The target is a protein from a toxin-antitoxin system of the Mycobacteriaceae, or possibly one domain of it.

Target sequence: MPAHAKGERKAYTVRPPIEAVPLLEEKFAQSGVSSMAQYMADLLAIHAGRPDLVRELGKVDKEVLPLAM

The site includes a helical stretch from Ile18 to Gln30, the loop that follows it, a nonpolar patch around Ile46 and Pro51, and a loop running through Val60. The binder is an antibody Fv.

Starting design: VH: QVQLVQSGAEVKKPGASVKVSCKASGYTFTSFAIHWVRQAPGQGLEWMGTINPRNGDANYAQKFQGRVSMTRDTSTSTVYMELSSLRYEDTAVYYCARPGSYREGGIGIPTAGGLYYWGQGTLVTVSS VL: QSVLTQPASVSGSPGQSITISCTGTSSDVRFLSTASWYQQHPGKAPKLMIYEVSKRPSGVSSRFSGSKSGNTASLTISGLQAEDEADYYCFSLVKFPILVFGGGTKLTVL

This is the structural model for those sequences.
């Protein structure tokens, strides 16, 4: 039983396309997030429409580099 | 407004150490890595390393491994770069820099490799 | 140590287009997908012009574009202007978590 405030979690094994891996790793390394597992969990919370569940990726005030993809 | 403000110029003798500071403001300090980049007079940009300000983990270019230490103080939102065993060729302007980000769901996701915010630079001169 | 190789200099006339190359020596060209480009005028900090190969930050002129093919990333500047005269650097992941700048290219506008 975990002793801290992460709450219940479910694990998945994922195999990202190898061409995406350098982009993912560099974004993780630049994020200030403590581990790739936490980085991916935060991204999944955002994708699920639950940014309130993000633990380490930080909220931003105003963005200078909007993603227009 | 994101701002990176560095400590002032330094003059050091060979064999000494220098510690340059970079104070961040205008964003959540622990949410983005800080990079250190130097530029010797008349030369190109040289990446020295990066620090994760949440936990203090750092990665260094091989050239500086063993001589560089990157640390942070979350209470002052400040990162530090310390370079030891200084040589004449370490004379350079030293910059801190932070990646840009894009926004998704109100959350900032850093770009890969896009260093958008730069400190003003700190001249370190190594002379006898 | 030419991990990312740029030409030392390029030149063009006002109104022309020029391209600056950045060639990796690694056979793993996936890392160039993180390529970014910086403009630097004398005495100033570098300015980000292109990130993630071809993306332009807000406030950067559409005259600047980026691309890659194989192990070469390219910066193209169209409609050259006098203020484009500067040094240009590419920057890319080369082996996680290590990043490297190219050697730099001096652009002269004639």
């Amino acid at each position: 039983m975990p002793a801290h405030a992460k709450g219940e979690r479910k694990a998945y094994t994922v195999r990202p396309p190898i061409e995406a891996v350098p982009l993912l790793e560099e974004k993780f390394a630049q994020s200030g997030v403590s581990s790739m597992a936490q980085y991916m969990a935060d991204l999944l919370a955002i994708h699920a429409g639950r940014p309130d569940l993000v633990r380490e990726l930080g909220k931003v005030d105003k963005e200078v580099l909007p993603l227009a993809m | 407004q994101v701002q990176l403000v560095q400590s002032g110029a330094e003059v050091k003798k060979p064999g000494a150490s220098v510690k340059v500071s970079c104070k961040a403001s205008g964003y959540t300090f622990t949410s983005f890595a800080i990079h250190w980049v130097r530029q010797a007079p008349g030369q190109g940009l040289e990446w020295m390393g990066t620090i994760n300000p949440r936990n203090g983990d750092a990665n260094y270019a091989q050239k500086f491994q063993g001589r560089v230490s990157m640390t942070r103080d979350t209470s002052t939102s400040t990162v530090y770069m310390e370079l030891s065993s200084l040589r004449y060729e370490d004379t350079a302007v030293y910059y801190c820099a932070r990646p840009g980000s894009y926004r998704e769901g109100g959350i900032g996701i850093p770009t890969a490799g896009g260093l958008y915010y730069w400190g003003q630079g700190t001249l370190v001169t190594v002379s006898s | 140590q030419s991990v990312l190789t740029q030409p030392a200099s390029v030149s063009g006339s006002p109104g022309q287009s020029i391209t600056i190359s950045c060639t990796g020596t690694s056979s793993d060209v996936r890392f160039l997908s993180t390529a970014s480009w910086y403009q630097q005028h004398p005495g100033k900090a570098p300015k980000l012009m292109i990130y993630e190969v071809s993306k332009r930050p807000s406030g950067v002129s559409s005259r600047f574009s980026g691309s890659k093919s194989g192990n070469t990333a390219s910066l193209t500047i169209s409609g050259l202007q006098a203020e484009d005269e500067a040094d240009y650097y590419c920057f890319s992941l080369v082996k996680f978590p290590i990043l490297v700048f190219g050697g730099g290219t001096k652009l002269t506008v004639l």

Binder residues are marked HC (heavy chain) or LC (light chain), and unmarked residues belong to the target. Numbering is sequential along each chain. Every structure here, and every gain, loss or neutral effect, is a computational estimate rather than a measurement.

## Design 1: LC L99N

The LC L99N variant's predicted grip on the target is tighter than before. In CDR-L3, leucine rests against Glu26, whereas asparagine hydrogen-bonds to it. An amide plausibly suits this carboxylate better than a hydrocarbon does. The mutation is carried forward.

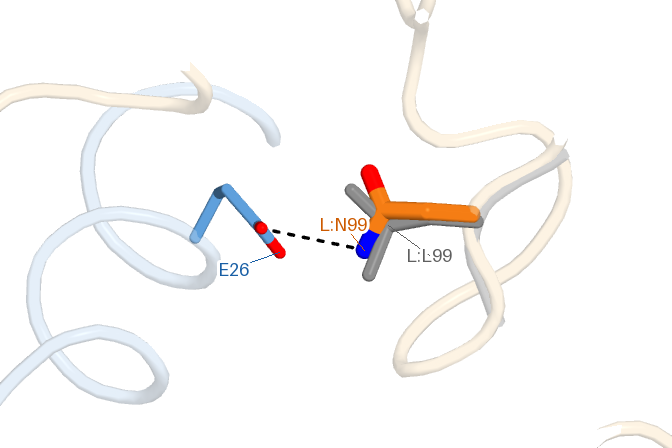
LC L99N beside Glu26, with the old side chain gray, the new one orange and the target blue. Throughout, dashed lines are the polar contacts of just the one model drawn; the text goes by what most predictions agree on, which may be fewer bonds.

## Design 2: HC P110Q/Y116V, LC R30K

The complex bearing HC P110Q/Y116V and LC R30K is predicted to be far looser than with the best design so far. In CDR-H3, HC Gln110 keeps proline's contacts with Gln30 and Ser31, but HC Val116 loses Leu65. In CDR-L1, LC Lys30 loses Ile18 and Glu19. Lost packing and lost proline rigidity could both contribute.

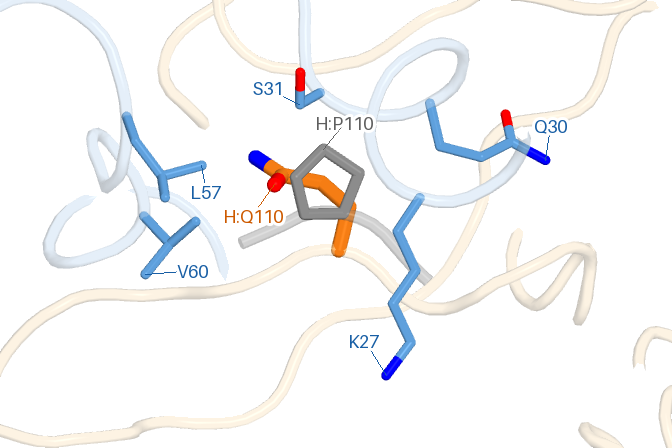
HC P110Q with Lys27, Gln30 and Ser31.

## Design 3: HC P110H, LC F31I/T34F

With HC P110H and LC F31I/T34F applied, predicted binding is greatly reduced. Beforehand, HC Pro110 meets Gln30 and Ser31, while both CDR-L1 residues touch Pro22. The variant cannot be placed reliably on the target, so crowding by the new rings is only a guess.

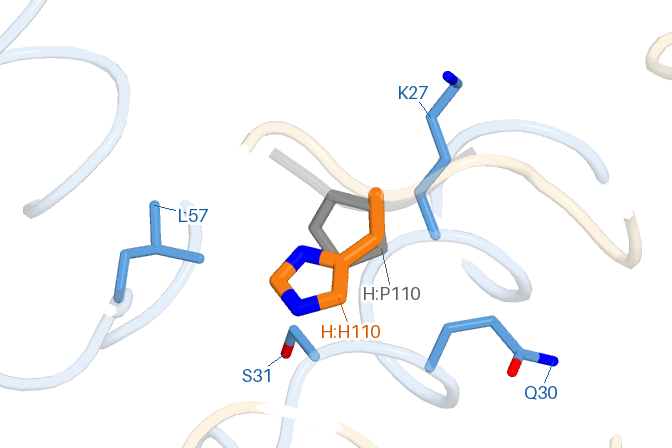
HC P110H with Lys27, Gln30, Ser31 and Leu57.

## Design 4: HC G108L

The HC G108L variant's modelled grip is about as tight as before. This CDR-H3 glycine forms a backbone hydrogen bond with Gly58, which leucine only grazes. New contacts from HC Thr28 and HC Ser31 to the same target loop may compensate. The mutation is not kept.

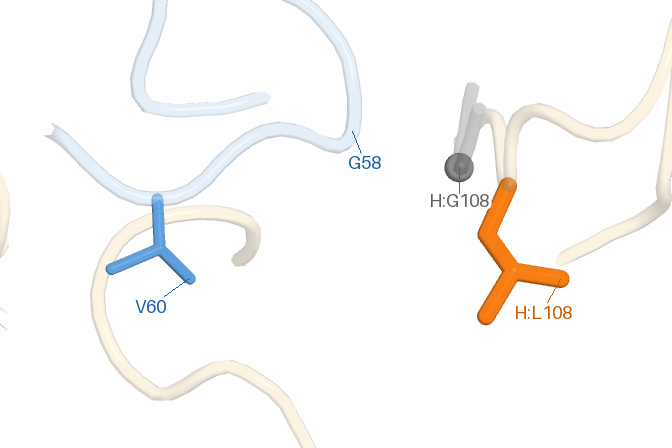
HC G108L with Gly58 and Val60.

## Design 5: HC R103Q/G106S/Y116T

The complex bearing HC R103Q/G106S/Y116T is computed to be much looser. HC Arg103 lies along Val60, Asp61 and Lys62, and both it and HC Gly106 hydrogen-bond to the Val60 backbone. Their replacements lose these contacts, and HC Thr116 no longer reaches Leu65. CDR-H3 appears to release much of this loop, though no single mutation can be blamed.

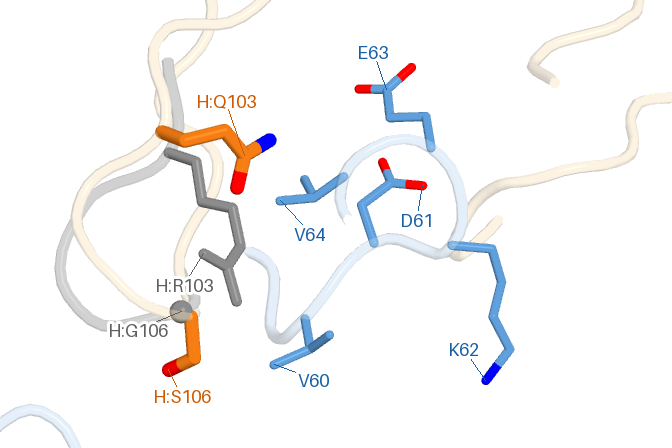
HC R103Q/G106S with the target stretch from Val60 to Val64.

## Design 6: HC P110Y

With HC P110Y applied, binding is expected to fall sharply. Tyrosine keeps Gln30 and Ser31 and adds Lys27, Leu57 and Val60. Elsewhere, however, hydrogen bonds to Gly32 and Val60 disappear, and HC Glu104 leaves Ile46. Proline probably holds CDR-H3 in a shape worth more than the extra local contacts.

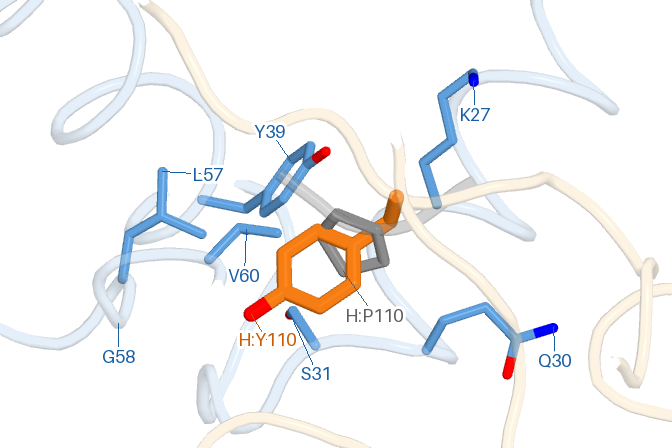
HC P110Y with Lys27, Gln30, Ser31, Leu57 and Val60.

## Design 7: HC H35S/G105Q/G108L

The HC H35S/G105Q/G108L variant's predicted grip is tighter than before. Where glycine only brushes Pro51, HC Gln105 lies against Ile46 and Pro51 and hydrogen-bonds to the Ile46 backbone. HC Ser35, in CDR-H1, gives up histidine's bond to Gln30, and HC Leu108 gives up the bond to Gly58. Glutamine's reach is a plausible source of the gain, but it is not tested alone. All three mutations are carried forward.

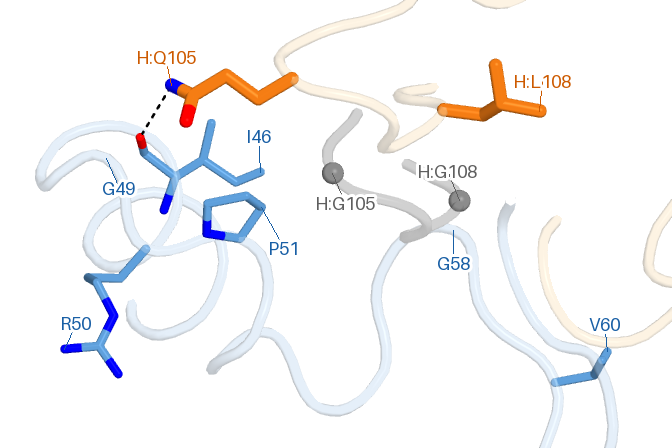
HC G105Q/G108L with Ile46, Pro51, Gly58 and Val60.

## Design 8: HC A33H/A112W, LC N99H

The complex bearing HC A33H/A112W and LC N99H is predicted to be far looser than with the best design so far. HC Ala33 sits against Gln30, HC Ala112 against Leu23, Glu26 and Lys27, and LC Asn99 bonds to Glu26. Larger rings may not fit so near the helix, but there is no dependable model of the variant to confirm this.

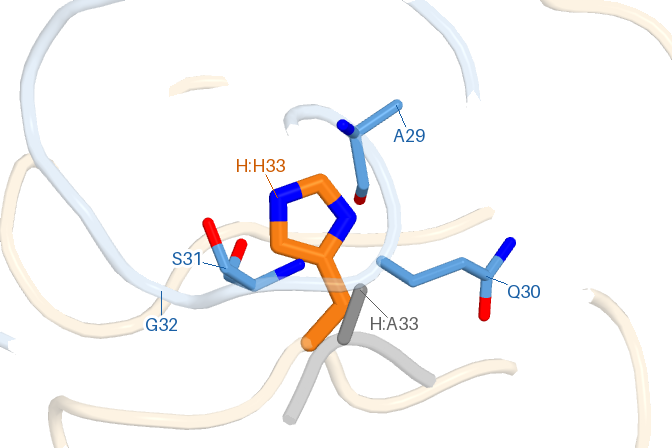
HC A33H with Ala29, Gln30, Ser31 and Gly32.

## Design 9: HC T30L, LC S33A/F96Y

With HC T30L and LC S33A/F96Y applied, computed binding is maintained. HC position 30 stays marginal, and LC position 33 trades Leu23 for Pro22. LC Tyr96 keeps Glu25 but loses Phe28 and Ala29, suggesting that those contacts are dispensable. These mutations are not kept.

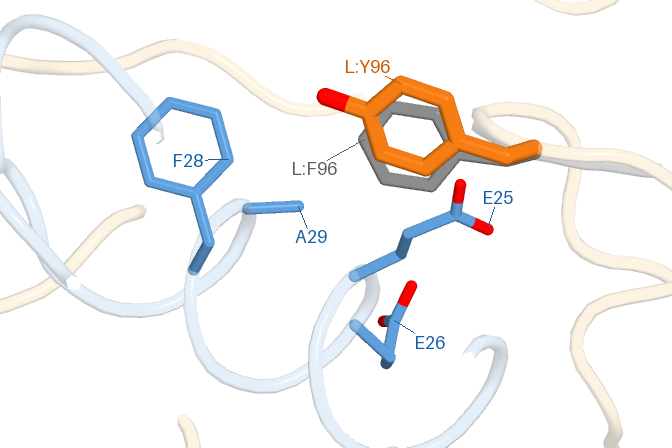
LC F96Y with Glu25, Glu26, Phe28 and Ala29.

## Design 10: HC S31D/D57N, LC F96V

The variant with HC S31D/D57N and LC F96V has a tighter predicted grip. In CDR-H1, HC Asp31 retains serine's backbone bond to Gly32 and adds packing against Gly58, which HC Leu108 now also engages. HC position 57 makes no lasting contact either way, and LC Val96 keeps only Glu25. A closer fit around Gly58 may explain the gain, though no mutation is isolated. All three are carried forward.

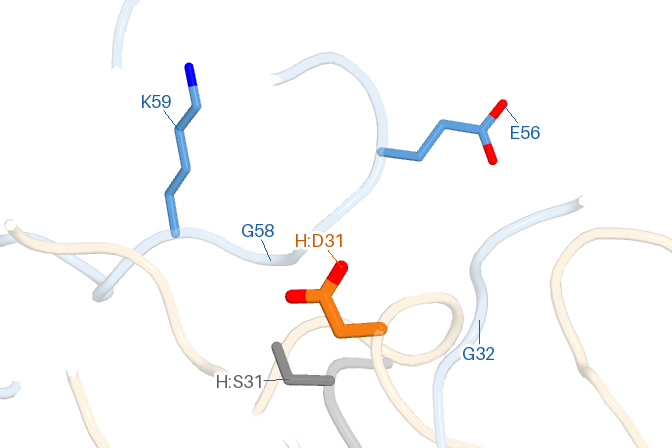
HC S31D with Gly32, Glu56, Gly58 and Lys59.

## Design 11: HC R103K

The complex bearing HC R103K is expected to be about as tight as with the best design so far. Lysine rests on Val60 just as arginine does, presumably because both offer a long aliphatic stem. Arginine stays.

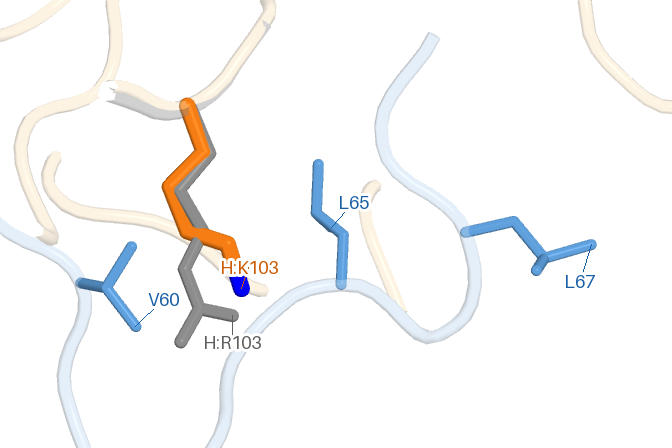
HC R103K with Val60, Leu65 and Leu67.

## Design 12: HC S35H/R103I, LC N99K

With HC S35H/R103I and LC N99K applied, predicted binding is essentially unchanged. HC His35 regains its hydrogen bond to Gln30, HC Ile103 keeps Val60, and LC Lys99 replaces the hydrogen bond to Glu26 with a salt bridge. The cost of stripping water from these polar groups may cancel the new attractions. The set is not kept.

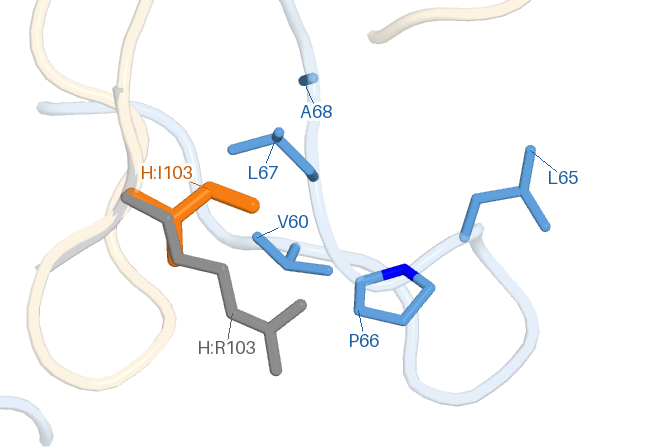
HC R103I with Val60, Leu65, Pro66 and Leu67.

## Design 13: HC R103F, LC S58N/L93R

The variant with HC R103F and LC S58N/L93R has a looser modelled grip. HC Phe103 still meets Val60, and LC Asn58 only skims the target's tail. In CDR-L3, LC Arg93 gains a salt bridge to Glu26 but loses leucine's packing on Pro22, while LC Val96 leaves Glu25. The charge pair may not repay the lost packing.

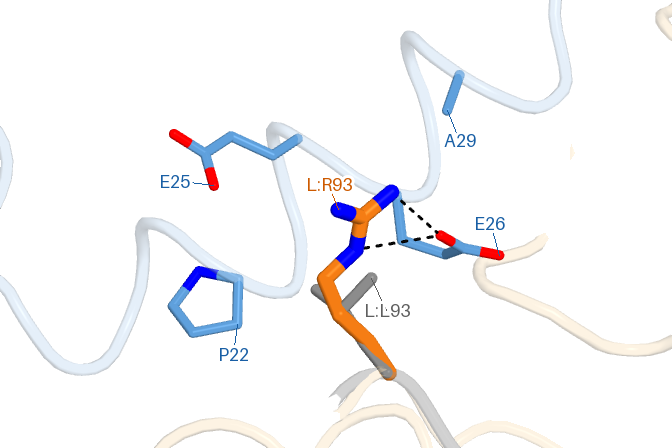
LC L93R with Pro22, Glu25, Glu26 and Ala29.

## Design 14: HC L108I/I109V, LC N99S

The complex bearing HC L108I/I109V and LC N99S is computed to be looser. HC Ile108 preserves leucine's contacts from Gly58 to Val60, while HC Val109 loses glancing contacts with Leu43 and Ile46. The shorter LC Ser99 no longer hydrogen-bonds to Glu26, a likely but unproven cause.

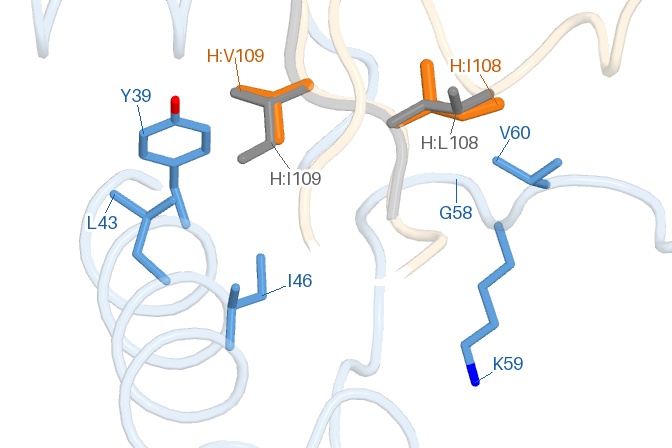
HC L108I/I109V with Tyr39, Leu43, Ile46 and Gly58 to Val60.

## Design 15: HC T30H/N52Q/I107D

With HC T30H/N52Q/I107D applied, predicted binding drops steeply. In CDR-H3, HC Ile107 nestles among Ile46, Pro51, Val54, Leu57 and Lys59. Aspartate pairs with Lys59 but loses Pro51 and Leu57, and a charge in this greasy patch is probably costly. In CDR-H2, HC Gln52 also loses packing on Gly32, while HC His30 remains peripheral.

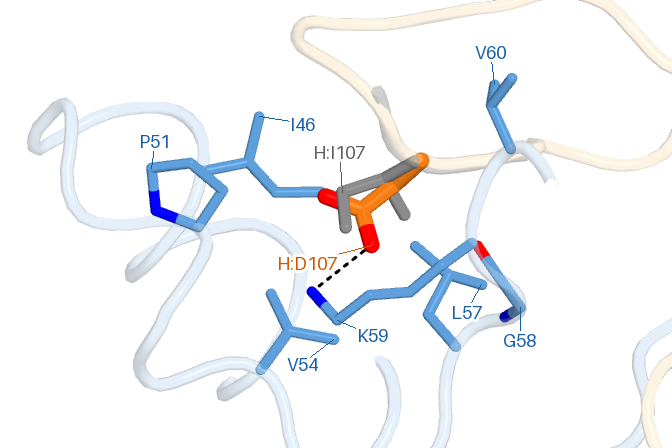
HC I107D with Ile46, Pro51, Val54, Leu57 and Lys59.

## Design 16: HC L108P/T111I, LC F31L

The variant with HC L108P/T111I and LC F31L has a far looser predicted grip. In the best design so far, HC Leu108 makes a backbone bond to Gly58. Proline, which lacks an amide hydrogen, loses that bond and the packing on Lys59 and Val60, and HC Gly106 loses its bond to Val60. The other two mutated positions keep their contacts, which points to disrupted backbone pairing.

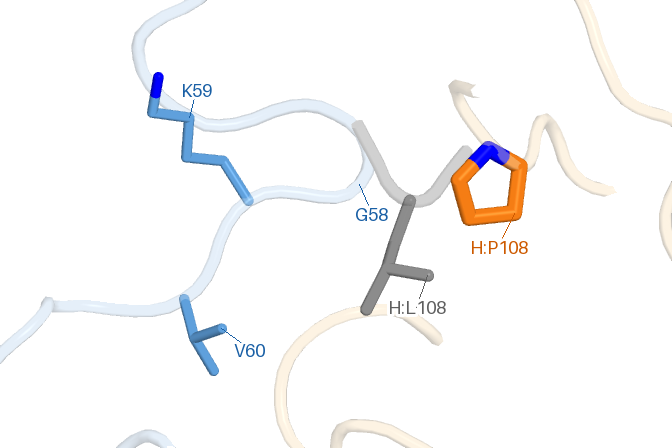
HC L108P with Gly58, Lys59 and Val60.

## What the target wants

Design 10 is the best overall, with predicted binding far better than at the start. It carries HC S31D/H35S/D57N/G105Q/G108L and LC F96V/L99N.

Final design: VH: QVQLVQSGAEVKKPGASVKVSCKASGYTFTDFAISWVRQAPGQGLEWMGTINPRNGNANYAQKFQGRVSMTRDTSTSTVYMELSSLRYEDTAVYYCARPGSYREQGILIPTAGGLYYWGQGTLVTVSS VL: QSVLTQPASVSGSPGQSITISCTGTSSDVRFLSTASWYQQHPGKAPKLMIYEVSKRPSGVSSRFSGSKSGNTASLTISGLQAEDEADYYCFSLVKVPINVFGGGTKLTVL

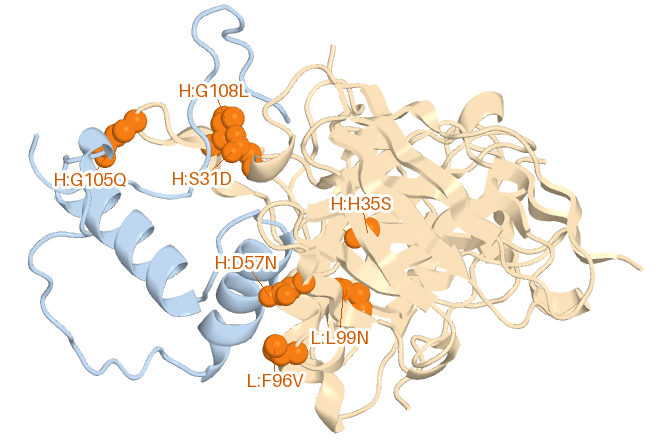
The final complex, with the target pale blue, the binder pale orange and side chains that differ from the start as orange spheres.

The predictions favor a CDR-H3 with hydrophobic HC Ile107 in the patch around Ile46, the amide of HC Gln105 beside it, and proline at HC 110. The backbone at HC 106 and HC 108 should stay free to pair with Val60 and Gly58. HC Asp31, HC Asn52 and HC Arg54 hold the loop around Gly32. Along the helix, the predictions favor a hydrogen-bond donor at LC 99 that reaches Glu26, and nonpolar packing on Pro22 from LC 31 and LC 93. HC 103 is more tolerant, accepting lysine and apparently isoleucine.

The predictions most clearly disfavor replacing HC Pro110. Combined mutations also argue against charge at HC 107, proline at HC 108, bulky rings at HC 33 and HC 112, and trading nonpolar packing for a salt bridge.